Designing a minibinder against a bacterial Tox-ART-HYD1 domain

This site on a bacterial Tox-ART-HYD1 domain-containing protein poses a problem of mixed chemistry. Positively charged side chains surround a largely nonpolar stretch, so a binder must cover greasy surface while accommodating charges that prefer water.

Target sequence: MGGDTGKQSLYHYTNEKGANGIFDSNQLNPSLKANNPKDVRYGDGQYLSDIAPETKTPAQLAKQFINVPNKYKYTHYVEIDVSGLEVIKGRDGVFVIPNETALDLIGRIVRSGKVGGK

Starting binder, 66 residues: SADEEYLRAFDRAVKSGSMALAVRAFVRYMAEEVAAGKSPISDEEYDEMFANMIDSFRDAREELAQ

The predicted pose of the binder on its target:
Amino acid sequence: MGGDTGKQSLYHYTNEKGANGIFDSNQLNPSLKANNPKDVRYGDGQYLSDIAPETKTPAQLAKQFINVPNKYKYTHYVEIDVSGLEVIKGRDGVFVIPNETALDLIGRIVRSGKVGGK
Amino acid sequence: SADEEYLRAFDRAVKSGSMALAVRAFVRYMAEEVAAGKSPISDEEYDEMFANMIDSFRDAREELAQ
């Protein structure tokens, strides 16, 4: 994790539709227990990872995040500067910003693209 | 590998539009993971993984329709 003066960024993984929605709105919607309890193990909020998109394939990311390989769920990433935000580690590779509303990404998007690999 | 076999079977299920084939692929995959001596999977974990597979099938079908 970066120090007091260092850049702090994490990755949001999604499909193409999700990535397009983020760019259309400049917002990242939270995962909410009310909408999908199985996705909200560590509370309502924006779920992010410290796993870099260059290090795993979409199937490997799925195995990490939902325990079953899948080529369709995590095909795109957005790297987000989370400096100044409360970030809680849920488990290895999984972090959450506690939140019940959308996170404004203006000024926070570092880079984005397709997940590389097989 | 079991991961590669599952991915191929799941892909065939998605392309054919058959949830039944996706479920069959998932059950076979989970049986192979247990047989390989991987970490124990609780009933709750299994249910979560199954639900995620169903959601993934639906998402993949939507993507193909685009």

The binder has three helices. The first lies along the target loop from Val68 to Tyr72, the second reaches the target's Lys63, and the third faces its Lys38, Arg41 and Ile66. All structures and outcomes here are computed predictions, and none has been confirmed by experiment. Each design is compared with the template, the best design so far.

True or false: combining L7E, M49V, N52Y and D55L strengthens predicted binding.

Result: False; predicted binding gets weaker. Binder residue 7 keeps the target's Ala59 and Pro69 but loses Asn70 and Lys71, and Val49 no longer reaches target Asn67. Binder Tyr52 trades the target's Lys38 for a hydrogen bond to Lys73, while Leu55 gives up a salt bridge to that same Lys38. No single change can be blamed.

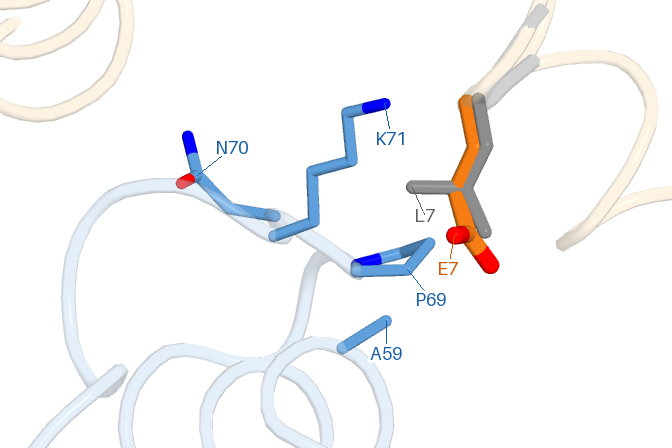
L7E beside target Ala59, Pro69, Asn70 and Lys71, with the old side chain gray, the new one orange and target residues blue. Only one of the repeated predictions is pictured each time, with dashes for its possible hydrogen bonds; the discussion ignores those that don't recur across predictions.

Is predicted binding better after A51S, or not?

Result: Not better; it is about the same. Binder Ala51 rests against target Lys38, whereas serine finds no lasting partner. That small contact in the third helix appears dispensable.

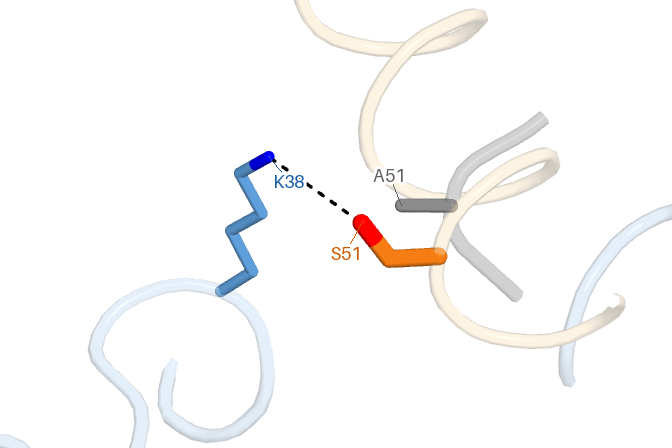
A51S with target Lys38.

Does the L7F variant show enhanced predicted affinity over the template?

Result: No, it is diminished. Binder Leu7 nestles among the target's Ala59, Pro69, Asn70 and Lys71, but with phenylalanine the complex cannot be placed reliably. The rigid ring may fit this space poorly, despite being nonpolar like leucine.

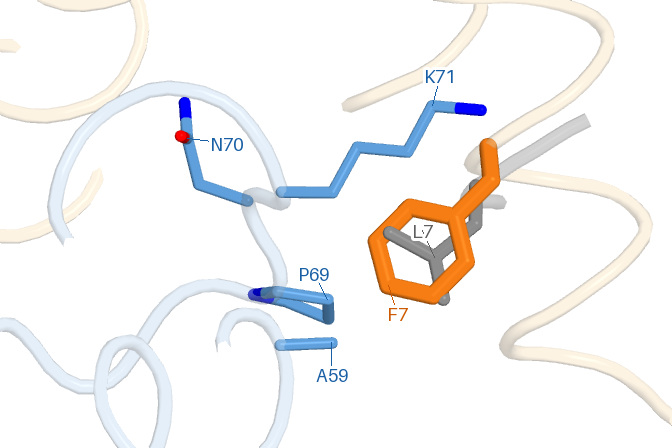
L7F with target Ala59, Pro69, Asn70 and Lys71.

True or false: D11E strengthens modelled binding.

Result: False; modelled binding is essentially unchanged. Binder Asp11 hydrogen-bonds to target Tyr72, and the longer glutamate instead forms a salt bridge with target Lys71. One polar contact seems to substitute for the other.

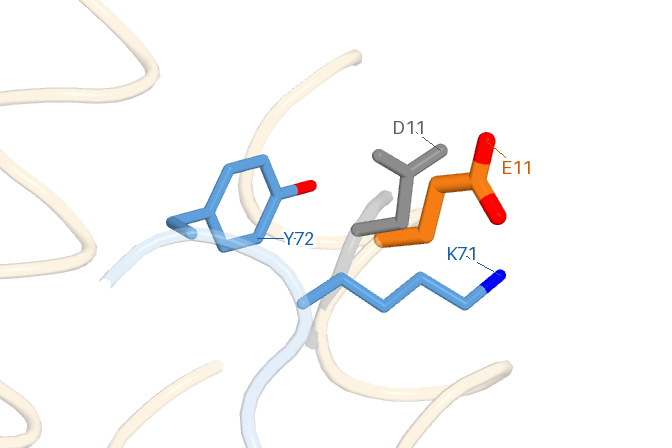
D11E with target Lys71 and Tyr72.

Is binding expected to be better after E48W, or not?

Result: Better, yes, in the prediction. Binder Glu48 offers a salt bridge to target Arg41. Tryptophan instead lies against the target's Lys38, Arg41 and Ile66 and hydrogen-bonds to the Lys38 backbone. Lysine and arginine have hydrocarbon stems, and covering these with a broad ring probably pays more than pairing exposed charges. Binder Glu45 also gains a hydrogen bond to target Asn67. This design becomes the template.

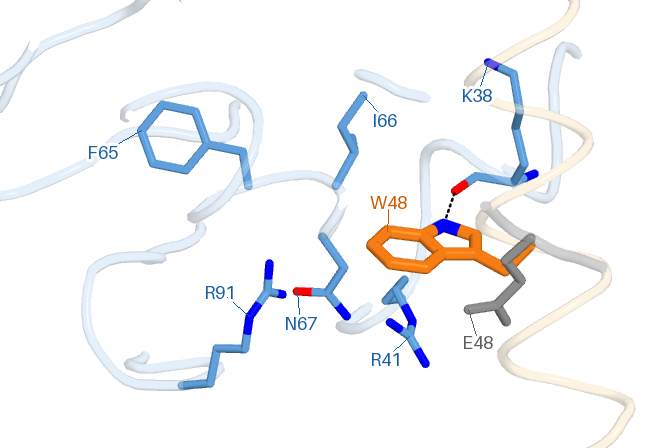
E48W with target Lys38, Arg41, Ile66 and neighboring residues.

Does the N52Y variant show enhanced computed affinity over the template?

Result: No, computed affinity is greatly diminished. Like binder Asn52, tyrosine touches target Ile66, and it adds hydrogen bonds to the target's Asp39 and Lys38 backbone. However, binder Glu45 loses its salt bridge to target Arg41, and binder Asp55 stops resting against target Lys38. The larger ring may disturb how the third helix sits.

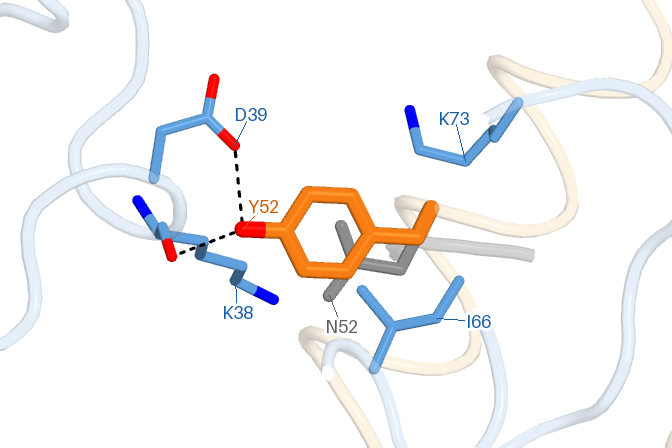
N52Y with target Lys38, Asp39, Ile66 and Lys73.

True or false: Y6I, L7N, F10M and E33N together strengthen predicted binding.

Result: False; predicted binding weakens. Binder residue 6 keeps target Pro69 but loses Val68, and residue 7 exchanges the target's Ala59, Pro69 and Asn70 for Lys71. Binder Met10 only grazes target Tyr72, and Asn33 loses a faint contact with target Lys63. Thinner nonpolar coverage by the first helix is a plausible shared cause.

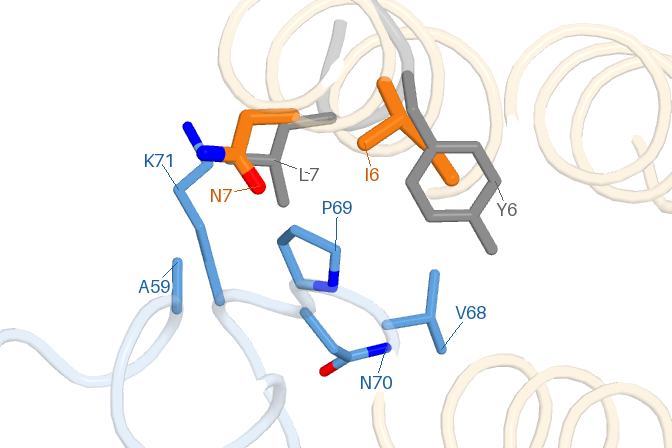
L7N and Y6I with target Ala59 and the loop from Val68 to Lys71.

Is modelled binding better after F10W, or not?

Result: It is not; modelled binding is worse. Binder Phe10 leans on target Tyr72. Tryptophan keeps that contact and reaches target Asn70, but binder Ser56 loses its hydrogen bond to this asparagine. The bigger ring may intrude on a neighbor's interaction.

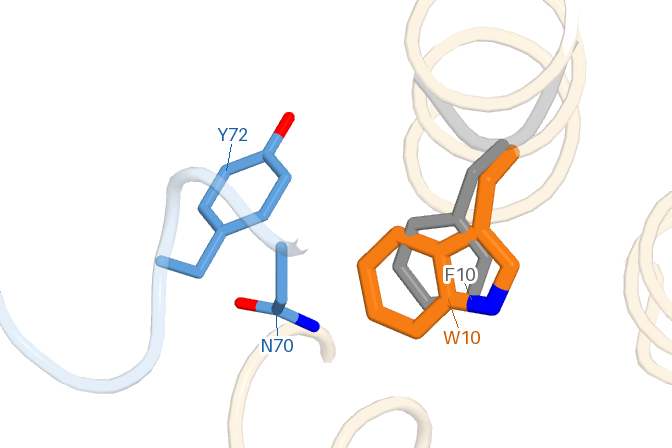
F10W with target Asn70 and Tyr72.

Does the variant with Y29F, E33Q, W48F and E63Y show enhanced predicted affinity?

Result: No, it is comparable. Binder Phe29 keeps target Pro69 but loses Val68 and the hydrogen bond to Lys63. Binder Phe48 still covers the target's Lys38, Arg41 and Ile66, without the backbone hydrogen bond. Binder residues 33 and 63 have little or no contact before or after. Aromatic coverage at 48 may matter more than its hydrogen bond, though the other changes could mask a cost.

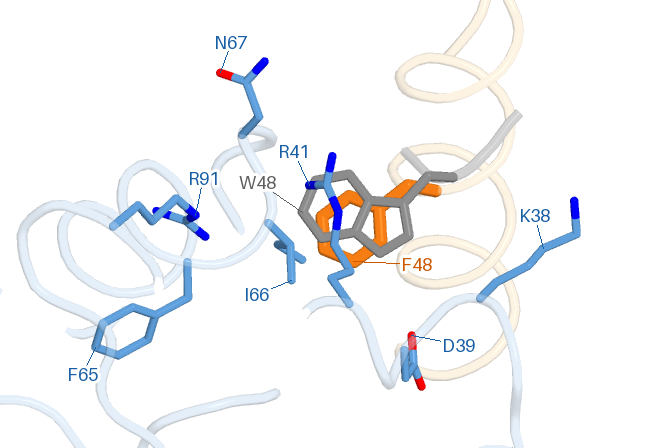
W48F with target Lys38, Arg41, Ile66 and surrounding residues.

True or false: Y6L, F10W, V14A and E63N together strengthen computed binding.

Result: False; computed binding gets much weaker. Binder Leu6 loses target Val68, Trp10 shifts from target Tyr72 to Val68, and Ala14 no longer reaches that tyrosine. Binder Leu7 also slips off the target's Ala59 and Asn70. Binder Asn63 picks up target Tyr72 and binder Asn52 gains hydrogen bonds, but these apparently cannot offset the disturbed first helix.

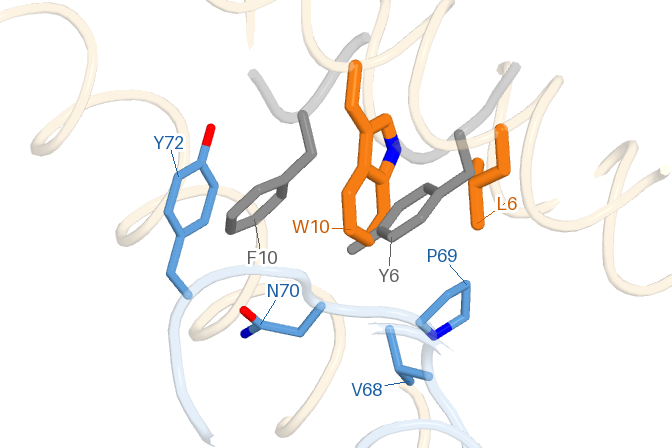
Y6L and F10W with target Val68, Pro69, Asn70 and Tyr72.

Is predicted binding better after E45R, W48E, N52L and S56T, or not?

Result: No, it is far worse. Binder Arg45 reaches the backbone of target Ile66, but puts a positive charge beside target Arg41 where a salt bridge had been. Binder Glu48 pairs with that arginine while surrendering the ring's coverage. Binder Leu52 adds contact with target Asp39, Thr56 touches target Asn70 without serine's hydrogen bond, and Asp55 loses target Lys38. Undoing E48W probably contributes, alongside the charge repulsion.

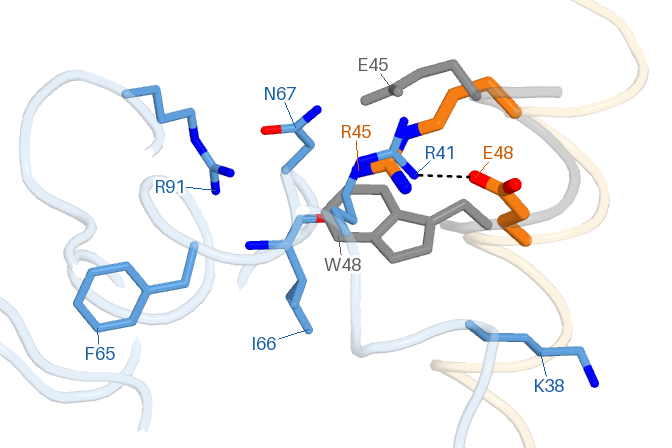
W48E and E45R with target Lys38, Arg41, Ile66 and Asn67.

Does the S56F variant show enhanced modelled affinity over the template?

Result: No, it is sharply diminished. Binder Ser56 hydrogen-bonds to target Asn70. Phenylalanine touches the target's Ile66, Asn70 and Lys73, but cannot form that bond. Despite the wider contact, a bulky nonpolar group seems ill suited to this partly polar spot.

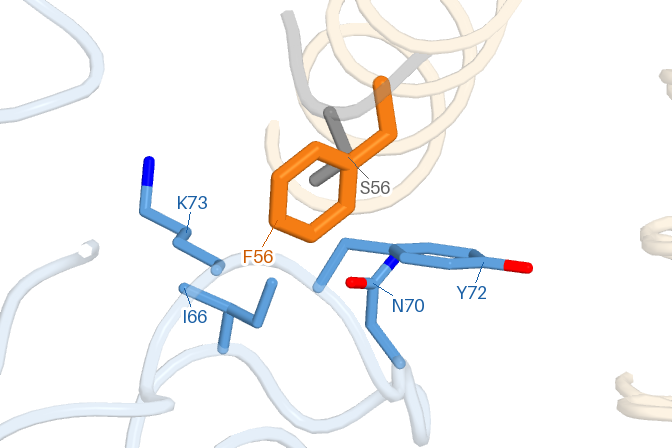
S56F with target Ile66, Asn70, Tyr72 and Lys73.

True or false: A51M strengthens predicted binding.

Result: False; predicted binding hardly moves. Methionine meets target Lys38 just as binder Ala51 does, while binder Glu45 loses its hydrogen bond to target Asn67. Together with A51S, this suggests a tolerant position with little to gain.

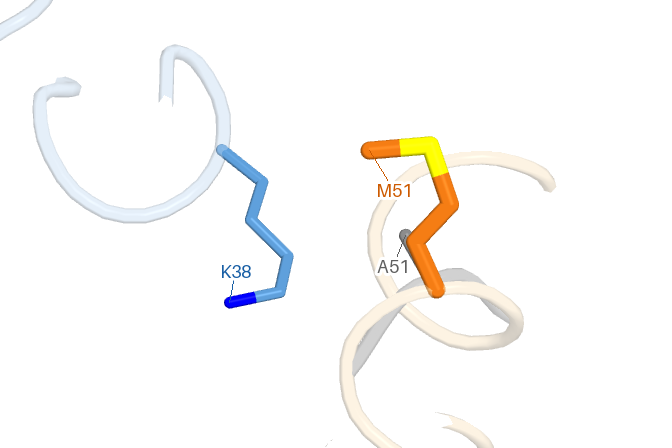
A51M with target Lys38.

Is computed binding better after S56D, or not?

Result: Not better; it is worse. Binder Asp56 retains serine's hydrogen bond to target Asn70 and adds a salt bridge to target Lys73. Across the interface, though, binder Leu7 loses target Ala59, and binder Phe10 and Val14 lose target Tyr72. The polar gains may come at the expense of the first helix's fit.

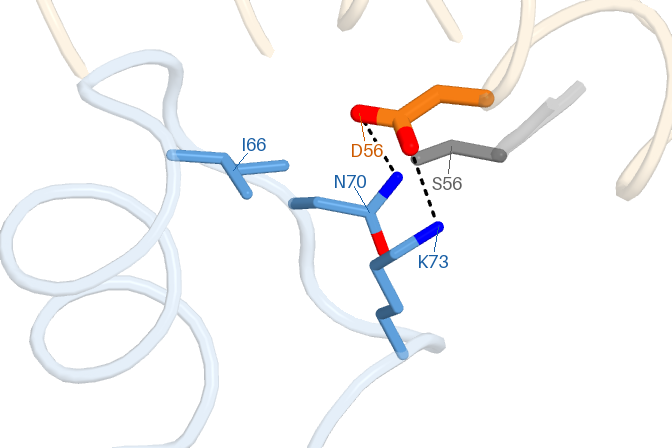
S56D with target Ile66, Asn70 and Lys73.

Does the variant with L7E, N52W, A60K and E62R show enhanced predicted affinity?

Result: No, it is much diminished. Binder Glu7 loses target Asn70, while Trp52 spreads from target Ile66 onto Lys38 and Lys73. Binder Lys60 keeps alanine's contact with target Tyr72, and Arg62 loses a marginal one with target Lys17. A buried charge at 7 and bulk at 52 are both suspects, but neither is isolated here.

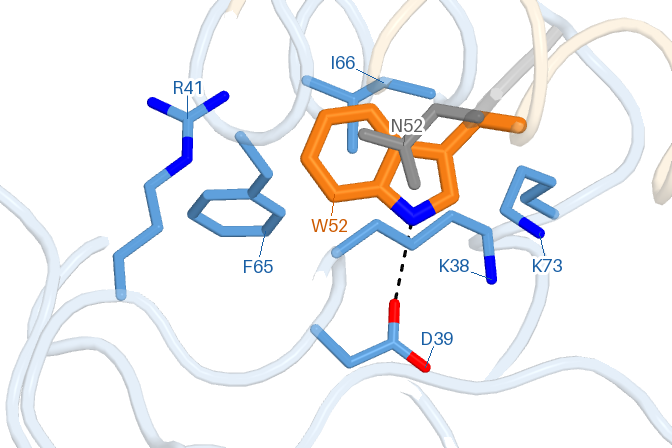
N52W with target Lys38, Ile66, Lys73 and nearby residues.

True or false: Y29L, S56N, E62K and E63I together strengthen modelled binding.

Result: True, modelled binding improves. Binder Leu29 keeps only target Pro69, losing Val68 and the hydrogen bond to Lys63. Binder Asn56 rests against target Asn70 without serine's hydrogen bond. Binder Lys62 has no steady partner, and Ile63 brushes target Tyr72 instead of Asn15 and Glu16.

Meanwhile, binder Asn52 gains hydrogen bonds to the target's Lys38 and Ile66 backbone. Those also appear with S56D, however, so the contacts do not fully explain the gain. Removing negative charge near target Glu16 may help, but no single change earns the credit. All four enter the template.

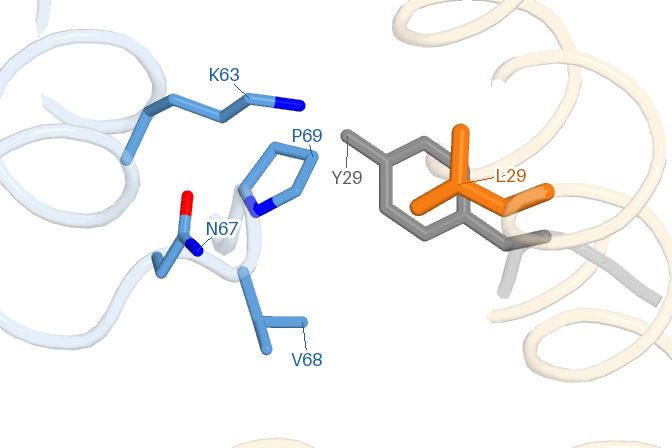
Y29L with target Lys63, Asn67, Val68 and Pro69.

Is predicted binding better after D11F, E45H, A51Q and N52V, or not?

Result: No, it is much worse, and the predicted arrangement is uncertain. In the template, binder Asp11 hydrogen-bonds to target Tyr72, Glu45 engages target Arg41 and Asn67, and Asn52 bonds to target Lys38 and Ile66. Binder Ala51 just skims that lysine. Removing these polar partners together probably costs too much.

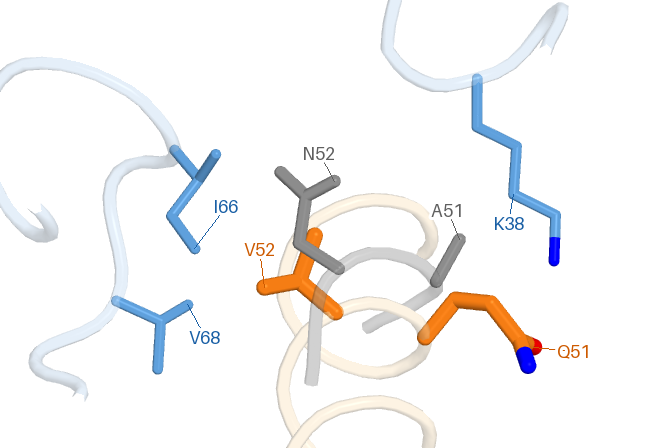
N52V and A51Q with target Lys38, Ile66 and Val68.

Does the N56F variant show enhanced computed affinity over the template?

Result: No, it is greatly diminished. Binder Asn56 sits against target Asn70, whereas phenylalanine yields no dependable model of the complex. As with S56F, the ring is probably too bulky here.

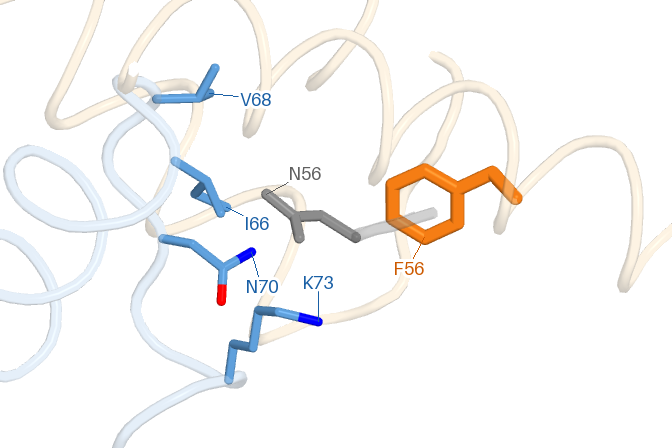
N56F laid onto the earlier design's pose, with target Ile66, Val68, Asn70 and Lys73.

The best design overall carries Y29L, E48W, S56N, E62K and E63I. It is predicted to bind far better than the start, with a confidently modelled interface.

Final sequence: SADEEYLRAFDRAVKSGSMALAVRAFVRLMAEEVAAGKSPISDEEYDWMFANMIDNFRDARKILAQ

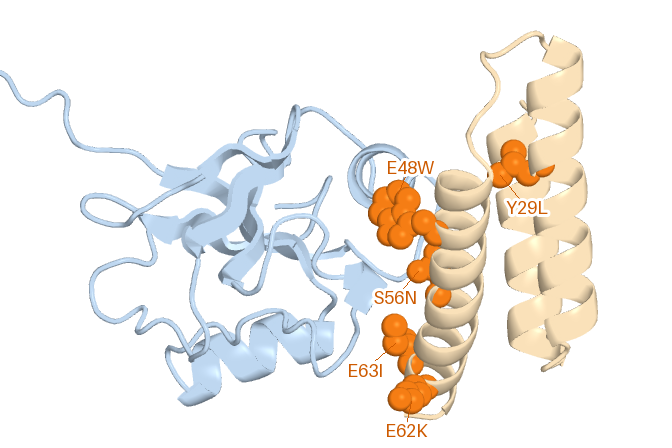
The whole final complex, with the target pale blue, the binder pale orange and side chains that differ from the start as orange spheres.

The predictions favor an aromatic side chain at binder position 48, with tryptophan best supported, covering the target's Lys38, Arg41 and Ile66. They also favor keeping binder Tyr6 and Leu7 against the loop around target Pro69, and phenylalanine over tryptophan at binder position 10. Binder position 52 does best as asparagine, and 56 as a small, neutral polar residue, serine or asparagine. The favored design retains acids at binder positions 3 and 33 for target Lys63, at 45 for Arg41 and at 55 for Lys38. Binder position 11 accepts either acid, and 51 is permissive.

The predictions argue against aromatic rings at binder positions 7, 52 and 56, against aspartate at 56 and, less certainly, against positive charge beside target Arg41. They favor added contacts only where the rest of the interface stays well seated.